# Antibody changes against a Caudoviricetes DNA mismatch repair protein

Target, a DNA mismatch repair protein from unclassified Caudoviricetes (possibly one domain): MDIRSKVFETVENAVNNDKRYNEYFIIVRGDGFYYVVGKDAITLRLILDLNSCKDMVSFASDKLDEILSKIIRNGFRVAIIPIK

Starting antibody Fv, numbered sequentially along each chain: VH: QVQLVESGAEVKKPGSSVKVSCKASGGSSDDDLYSWVRQAPGQGPEWMGGIIPIFEIEKYAPKFQGRVTITADDFAGTVYMELSSLRSEDTAMYYCAKADGAFVPLGFQVWGKGTTVTVSS VL: QSVLTQPPSVSAAPGQKVTISCSGSSSIKDPIFTSWYQQLPGTAPKLLIYDSNKRESGIPDRFSGSKSGTSATLGITGLQTGDEADYYCGTLEVSSPLVPVFGGGTKLTVL

Here is the predicted structure of the unmutated complex.
Amino acid sequence: MDIRSKVFETVENAVNNDKRYNEYFIIVRGDGFYYVVGKDAITLRLILDLNSCKDMVSFASDKLDEILSKIIRNGFRVAIIPIK
Amino acid sequence: QVQLVESGAEVKKPGSSVKVSCKASGGSSDDDLYSWVRQAPGQGPEWMGGIIPIFEIEKYAPKFQGRVTITADDFAGTVYMELSSLRSEDTAMYYCAKADGAFVPLGFQVWGKGTTVTVSS
Amino acid sequence: QSVLTQPPSVSAAPGQKVTISCSGSSSIKDPIFTSWYQQLPGTAPKLLIYDSNKRESGIPDRFSGSKSGTSATLGITGLQTGDEADYYCGTLEVSSPLVPVFGGGTKLTVL
């Protein structure tokens, strides 16, 4: 299974198992990278002023603090979950 | 119902190190954020750092960077904090605290009873 | 350096209402993550309010949280002598790294 499918499935499973995640901006942690998918990816592209139509955003682990700060300054509650 | 229990009180000399433990029981999860928060007499709480054990991600407050090390033992359900180069200003109650599911907490929902570290010559 | 300022003390009689303010720098200009803690003498802090206005499970509805501009406020109505405690606000300082921070505390006396 490719990384995109694993990330989408990870988020879907998290939300299905605990509906509180519906209130969160969800970041998925993989090996060396973080991923954001779906509506949260659209939001993140707007926050970061990116010109992509892709339904997944990825960033290297060393960018987490920078990107997380921007998400929080835009008023989002954040959950970070492990890829499954 | 998660419970957090810190190790016993310690009396230390300036310049030494202290390592305290926090045992989690009662349905805790290793993707929760476990933090160390200290409180000097008559002062507010001060976050020192935290760990999400499954990710092995540690974060530290800038004030303590270089002096504090936080680790976890998933089998024992235990989180540790080691503070080095102790000085009298480090005399405080040290708490273990937990936040649900995210490394970016909305609030610390569970606190241990705390353990005293006294630094005196 | 606390980025959060609280009054050092407040007091009121049983049955009355008090408010406790928490204000700070630009890091709490929209205090979505403001939390409030009660610390009874000799005990650990206890979470009352999270996410600015949500009560933690088991907390009576006479405790409430709100914001006004860049300030957060804890309200306590129907004061009881058992409410006599120290109260702390908390938030995330939006910096690198992100750091949980607490106010200096407010001592509530119930006369």

All structures and binding effects here are computed estimates, still to be confirmed by experiment.

## Heavy F55H/light V94Y

Binding after heavy F55H/light V94Y is predicted to be worse than that of the starting design. Heavy F55 in CDR-H2 packs against target R29, I80, I81 and P82, and light V94 in CDR-L3 against target I72 and R73. The mutant has no reliable pose, but polar histidine may suit the first, largely nonpolar patch poorly.

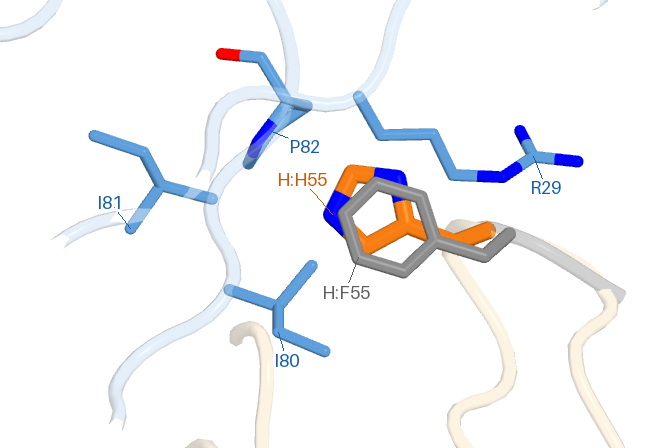
Heavy F55H overlaid on the earlier pose near target R29, I80, I81 and P82, with the old side chain gray, the new orange and the target blue. Only one of the repeated predictions is pictured each time, with dashes for its possible hydrogen bonds; some don't hold up in repeat predictions, and the text doesn't count them.

## Heavy F55L/A102I

Against the starting design, heavy F55L/A102I wins on predicted affinity. Heavy L55 keeps the phenylalanine's partners and adds a backbone hydrogen bond to target R29. In CDR-H3, heavy A102 only grazes the target, whereas isoleucine packs on target Y21 and pairs its backbone with that of target I80. Both aliphatic residues plausibly help, and both carry forward.

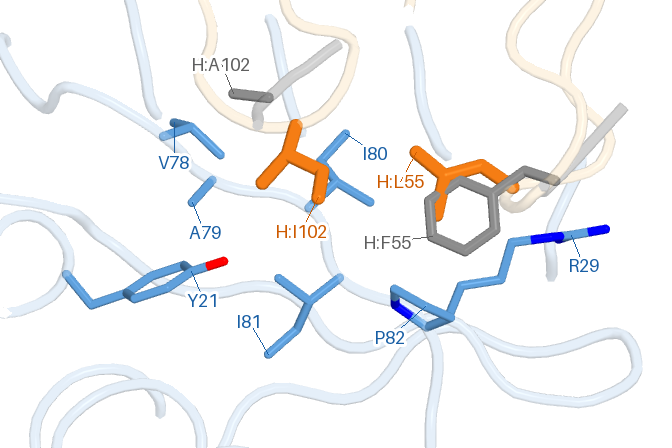
Heavy F55L/A102I beside target Y21, R29 and I80.

## Heavy F103Y/light S96V

The complex bearing heavy F103Y/light S96V is likely looser than with the best design so far. Heavy F103 lies against target R20, Y21, Y24 and A79, but the tyrosine settles on target L68 and I80 instead. Light V96 packs on target D65, which serine hardly reaches, though valine offers that charge no polar partner. Either change could be responsible.

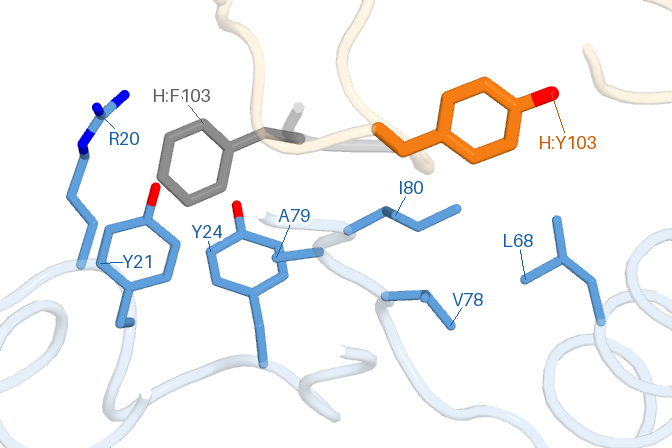
Heavy F103Y with target R20, Y21, Y24, L68 and I80.

## Heavy I102Y/light D51A

With heavy I102Y/light D51A, binding drops sharply, per the model. No dependable pose emerges. Alanine cannot keep the salt bridge from light D51 in CDR-L2 to target R77, and tyrosine may be too bulky where heavy I102 bonds to the target backbone.

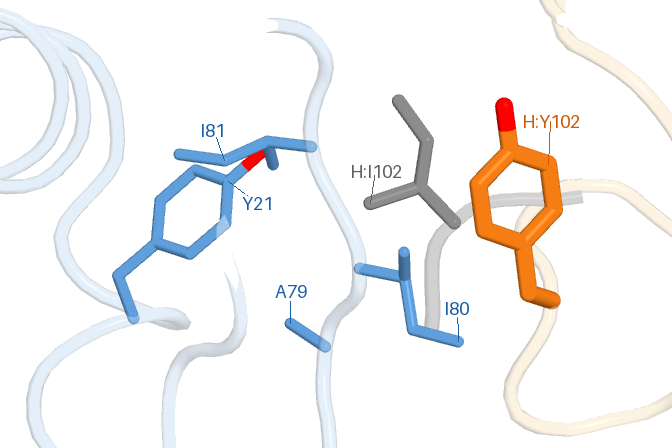
Heavy I102Y overlaid on the earlier pose near target Y21 and I80.

## Heavy L55G/light I32V

Binding after heavy L55G/light I32V is predicted to be worse than that of the best design so far. Glycine gives up all of the leucine's contacts, and neighboring heavy I54 leaves target P82. Light V32 in CDR-L1 sits more firmly on target I72 than isoleucine does, apparently too little to compensate.

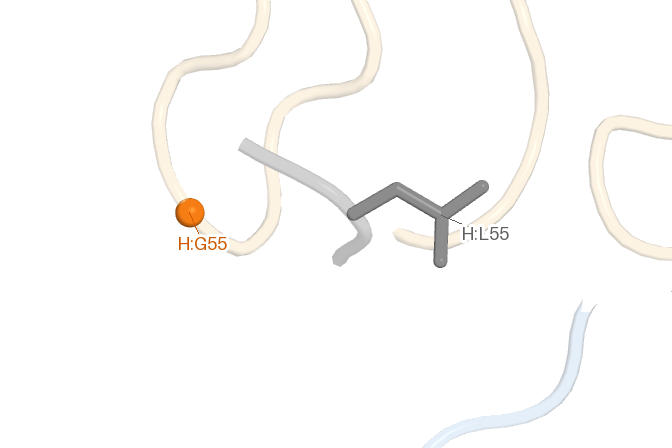
Heavy L55G, with the old binder overlaid on the new pose and no target residue near enough to draw.

## Light F33H/S96E

Against the best design so far, light F33H/S96E loses on predicted affinity. Light position 33 trades packing on target I72 and R77 for a hydrogen bond to the backbone of target F76. Light E96 presses on target D65, possibly a repulsive pairing. CDR-H2 also sheds some packing.

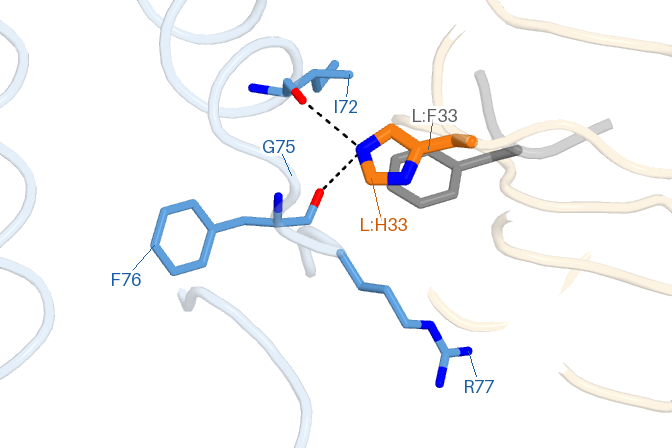
Light F33H beside target I72, F76 and R77.

## Light D51N/L98I

The complex bearing light D51N/L98I is likely looser than with the best design so far. Asparagine keeps the aspartate's shape but lacks its charge for target R77, while isoleucine alters the branching that meets target L68. With the pose uncertain, lost charge is only a candidate explanation.

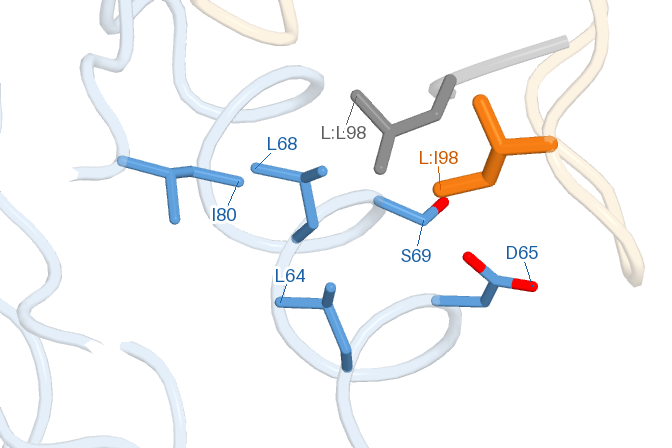
Light L98I overlaid on the earlier pose near target D65, L68 and S69.

## Heavy L55K/light P97V

With heavy L55K/light P97V, modelled binding falls steeply. The mutant cannot be placed reliably. Lysine would bring a positive charge near target R29 and its nonpolar neighbors, and valine removes a proline ring that rests on target L68, S69 and I72.

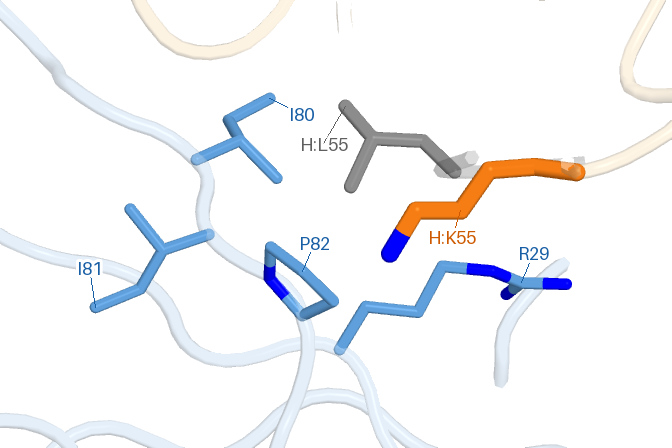
Heavy L55K overlaid on the earlier pose near target R29, I80, I81 and P82.

## Light V94F/S95E

Predicted binding after light V94F/S95E is on par with that of the best design so far. Light V94 packs on target R73 and makes a backbone hydrogen bond to target S69. Phenylalanine spreads over target S69, I72 and R73 but loses the bond, perhaps an even trade. Neither residue at light 95 holds a lasting contact. The changes are not kept.

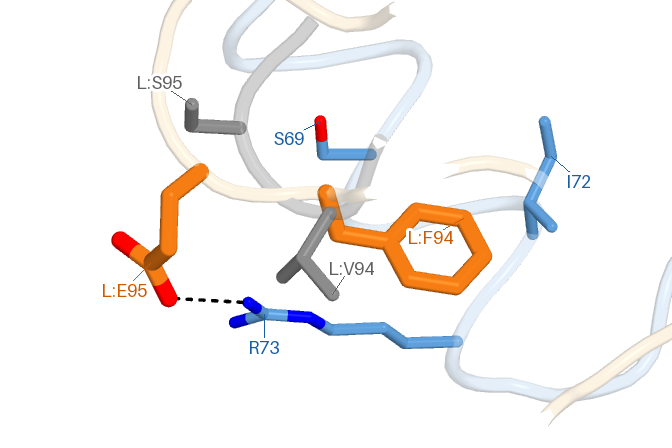
Light V94F/S95E with target S69, I72 and R73.

## Heavy F103W/light D51G

Against the best design so far, heavy F103W/light D51G loses heavily on predicted affinity. The pose is unresolved. Tryptophan may overfill the phenylalanine's site by target Y21 and Y24, and glycine removes the counter-charge for target R77.

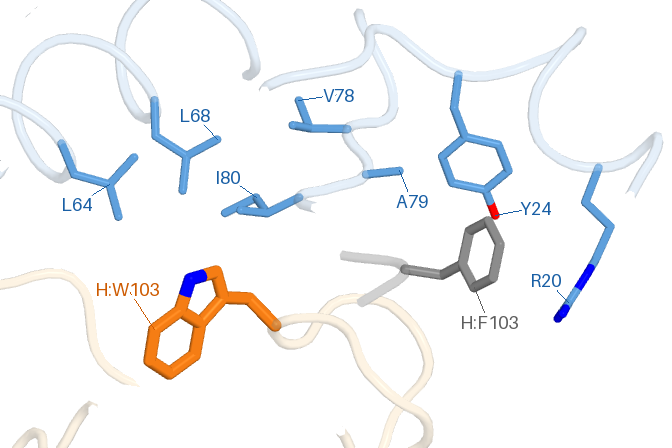
Heavy F103W overlaid on the earlier pose near target R20, Y24 and A79.

## Light I32P/V94L

The complex bearing light I32P/V94L is likely tighter than with the best design so far. Proline turns a glancing touch on target I72 into packing and adds a backbone hydrogen bond to target R77. Leucine covers target I72 as well as R73, and its backbone bond moves from target S69 to R73. Light F33 leaves target I72, but a like-charge approach between light K54 and target R77 also disappears. Both changes carry forward.

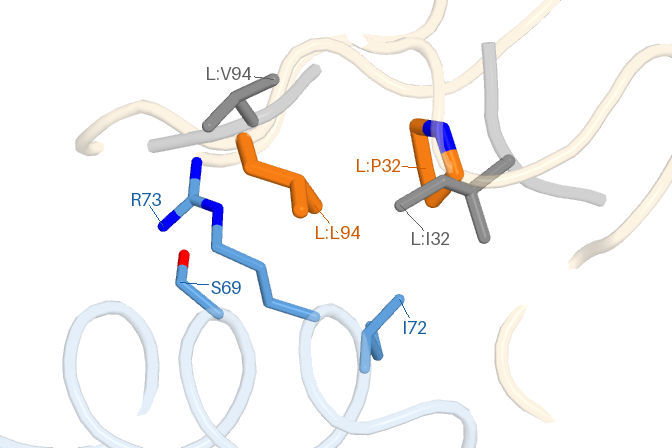
Light I32P/V94L against target S69, I72 and R73.

## Heavy F103K/L106M

With heavy F103K/L106M, binding drops markedly, per the model. No trustworthy pose results. Lysine replaces a well-packed ring with a positive charge near target R20, which seems more disruptive than methionine replacing the leucine on target R77.

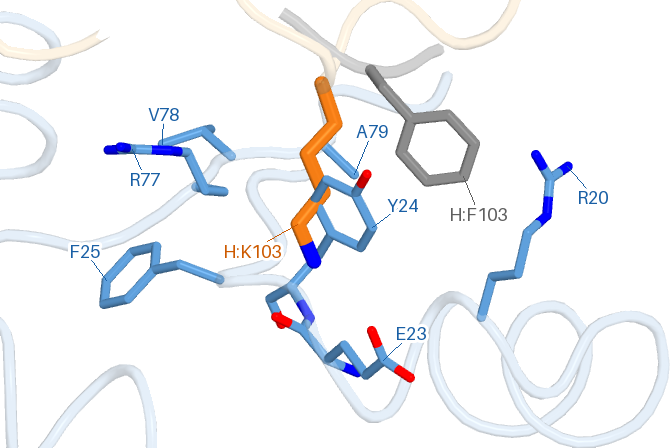
Heavy F103K overlaid on the earlier pose near target R20, Y24 and A79.

## Heavy L106F/light D51S

Binding after heavy L106F/light D51S is predicted to be far worse than that of the best design so far. Target R77 loses its packing with heavy 106, its salt bridge with light 51 and its backbone bond with light P32. Leaving this arginine so poorly partnered probably explains the decline.

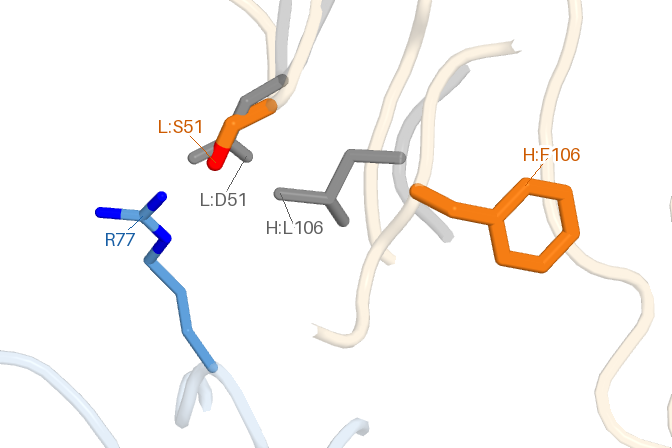
Heavy L106F/light D51S around target R77.

## Heavy V104I/light L94I

Against the best design so far, heavy V104I/light L94I loses by a wide margin on predicted affinity. Heavy I104 keeps the valine's backbone pairing with target V78 and packing on target V78 and I80, and also reaches target L68. Light I94 holds target R73 but lets go of I72. These modest shifts do not explain so large a loss.

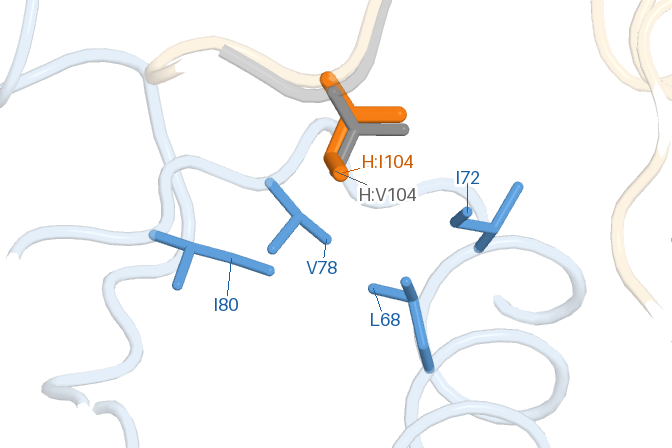
Heavy V104I among target L68, V78 and I80.

## Heavy G101L/light F33I

The complex bearing heavy G101L/light F33I is likely much looser than with the best design so far. Leucine gains packing on target I80 where glycine has none, but heavy I102 loses its backbone pairing there and heavy F103 leaves target R20 and Y21. The added bulk may displace CDR-H3. Light I33 also loses the ring's faint touch on target R77.

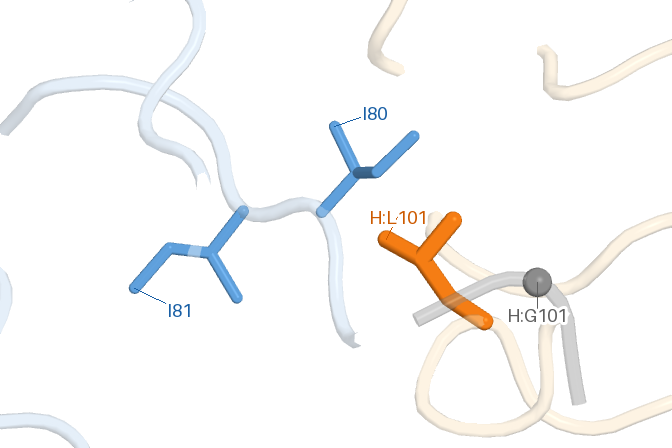
Heavy G101L beside target I80 and I81.

## Heavy D100Y/light D51E

With heavy D100Y/light D51E, modelled binding declines sharply. Tyrosine forfeits the salt bridge from heavy D100 to target R20 and finds no replacement. Light E51 keeps the bridge to target R77 and hydrogen-bonds to target Y24, yet light P32 loses its bond to that arginine and light K54 approaches it again. Retaining the charge at light 51 is evidently not enough here.

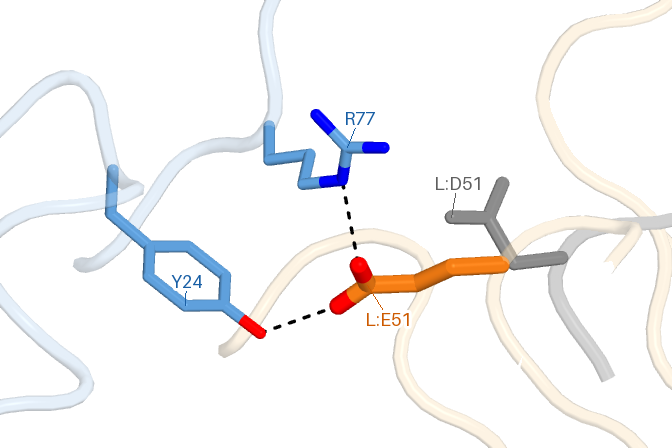
Light D51E with target Y24 and R77.

## Heavy P105G/light L98V

Binding after heavy P105G/light L98V is predicted to be far better than that of the best design so far. Valine keeps the leucine's packing on target D65 and L68 and adds S69. Neither residue at heavy 105 steadily touches the target, so glycine may act by letting CDR-H3 relax.

Elsewhere, heavy E56 gains a salt bridge to target R29, heavy I102 packs on target I80, and light F33 returns to target I72. The heavy D100 bridge and the light P32 backbone bond are lost, so neither appears essential. Both changes carry forward, their shares of the gain unresolved.

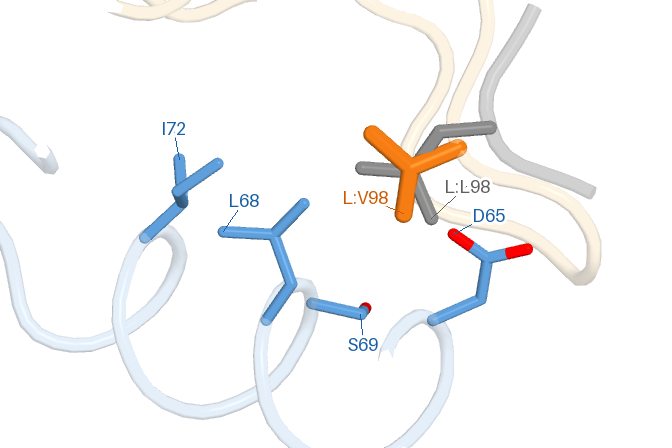
Light L98V beside target D65, L68 and S69.

## Heavy F103Y/light P97K

Against the best design so far, heavy F103Y/light P97K loses heavily on predicted affinity. This time tyrosine keeps the phenylalanine's partners and adds a hydrogen bond to target D18. Lysine, like proline, only brushes target D65. The contacts do not account for the loss, though removing proline might unsettle CDR-L3.

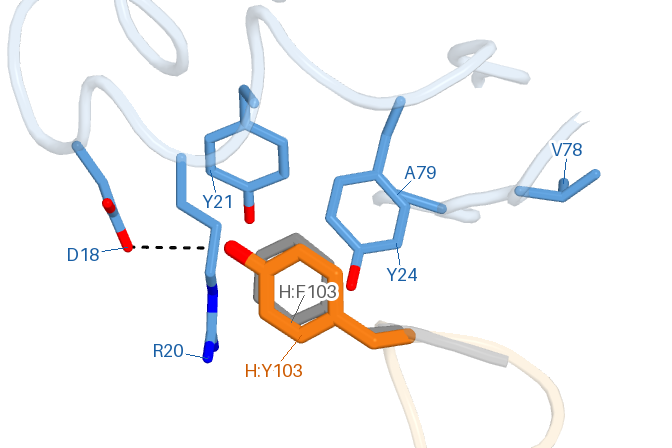
Heavy F103Y with target D18, R20, Y21 and Y24.

## What the target wants

The best design overall carries heavy F55L/A102I/P105G and light I32P/V94L/L98V. It has a confidently modelled interface and is predicted to bind far better than the start.

Final sequence: VH: QVQLVESGAEVKKPGSSVKVSCKASGGSSDDDLYSWVRQAPGQGPEWMGGIIPILEIEKYAPKFQGRVTITADDFAGTVYMELSSLRSEDTAMYYCAKADGIFVGLGFQVWGKGTTVTVSS VL: QSVLTQPPSVSAAPGQKVTISCSGSSSIKDPPFTSWYQQLPGTAPKLLIYDSNKRESGIPDRFSGSKSGTSATLGITGLQTGDEADYYCGTLELSSPVVPVFGGGTKLTVL

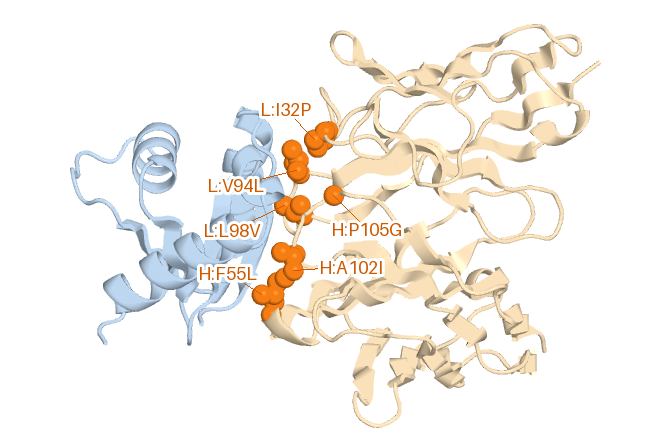
The final complex, target pale blue and binder pale orange, with changed side chains as orange spheres.

The predictions favor hydrophobic cover and backbone pairing along the target strand from V78 to P82. Heavy I102 and V104 supply the backbone bonds, heavy I54 and L55 cover the P82 end, and heavy F103 lies against target R20, Y21, Y24 and A79. Glycines at heavy 101 and 105 flank this stretch of CDR-H3.

On the target helix from D65 to R73, they favor nonpolar side chains: light P32, F33, L94 and V98. Complementary charges complete the interface, with light D51 meeting target R77, heavy E56 meeting target R29 and heavy K59 meeting target D65.

They disfavor polar, charged or absent side chains at heavy 55, extra bulk at heavy 101, 102 or 104, and replacing heavy F103, light F33, light D51 or light P97. Because every mutant pairs two changes, these preferences remain inferences, and added contacts alone do not ensure better predicted binding.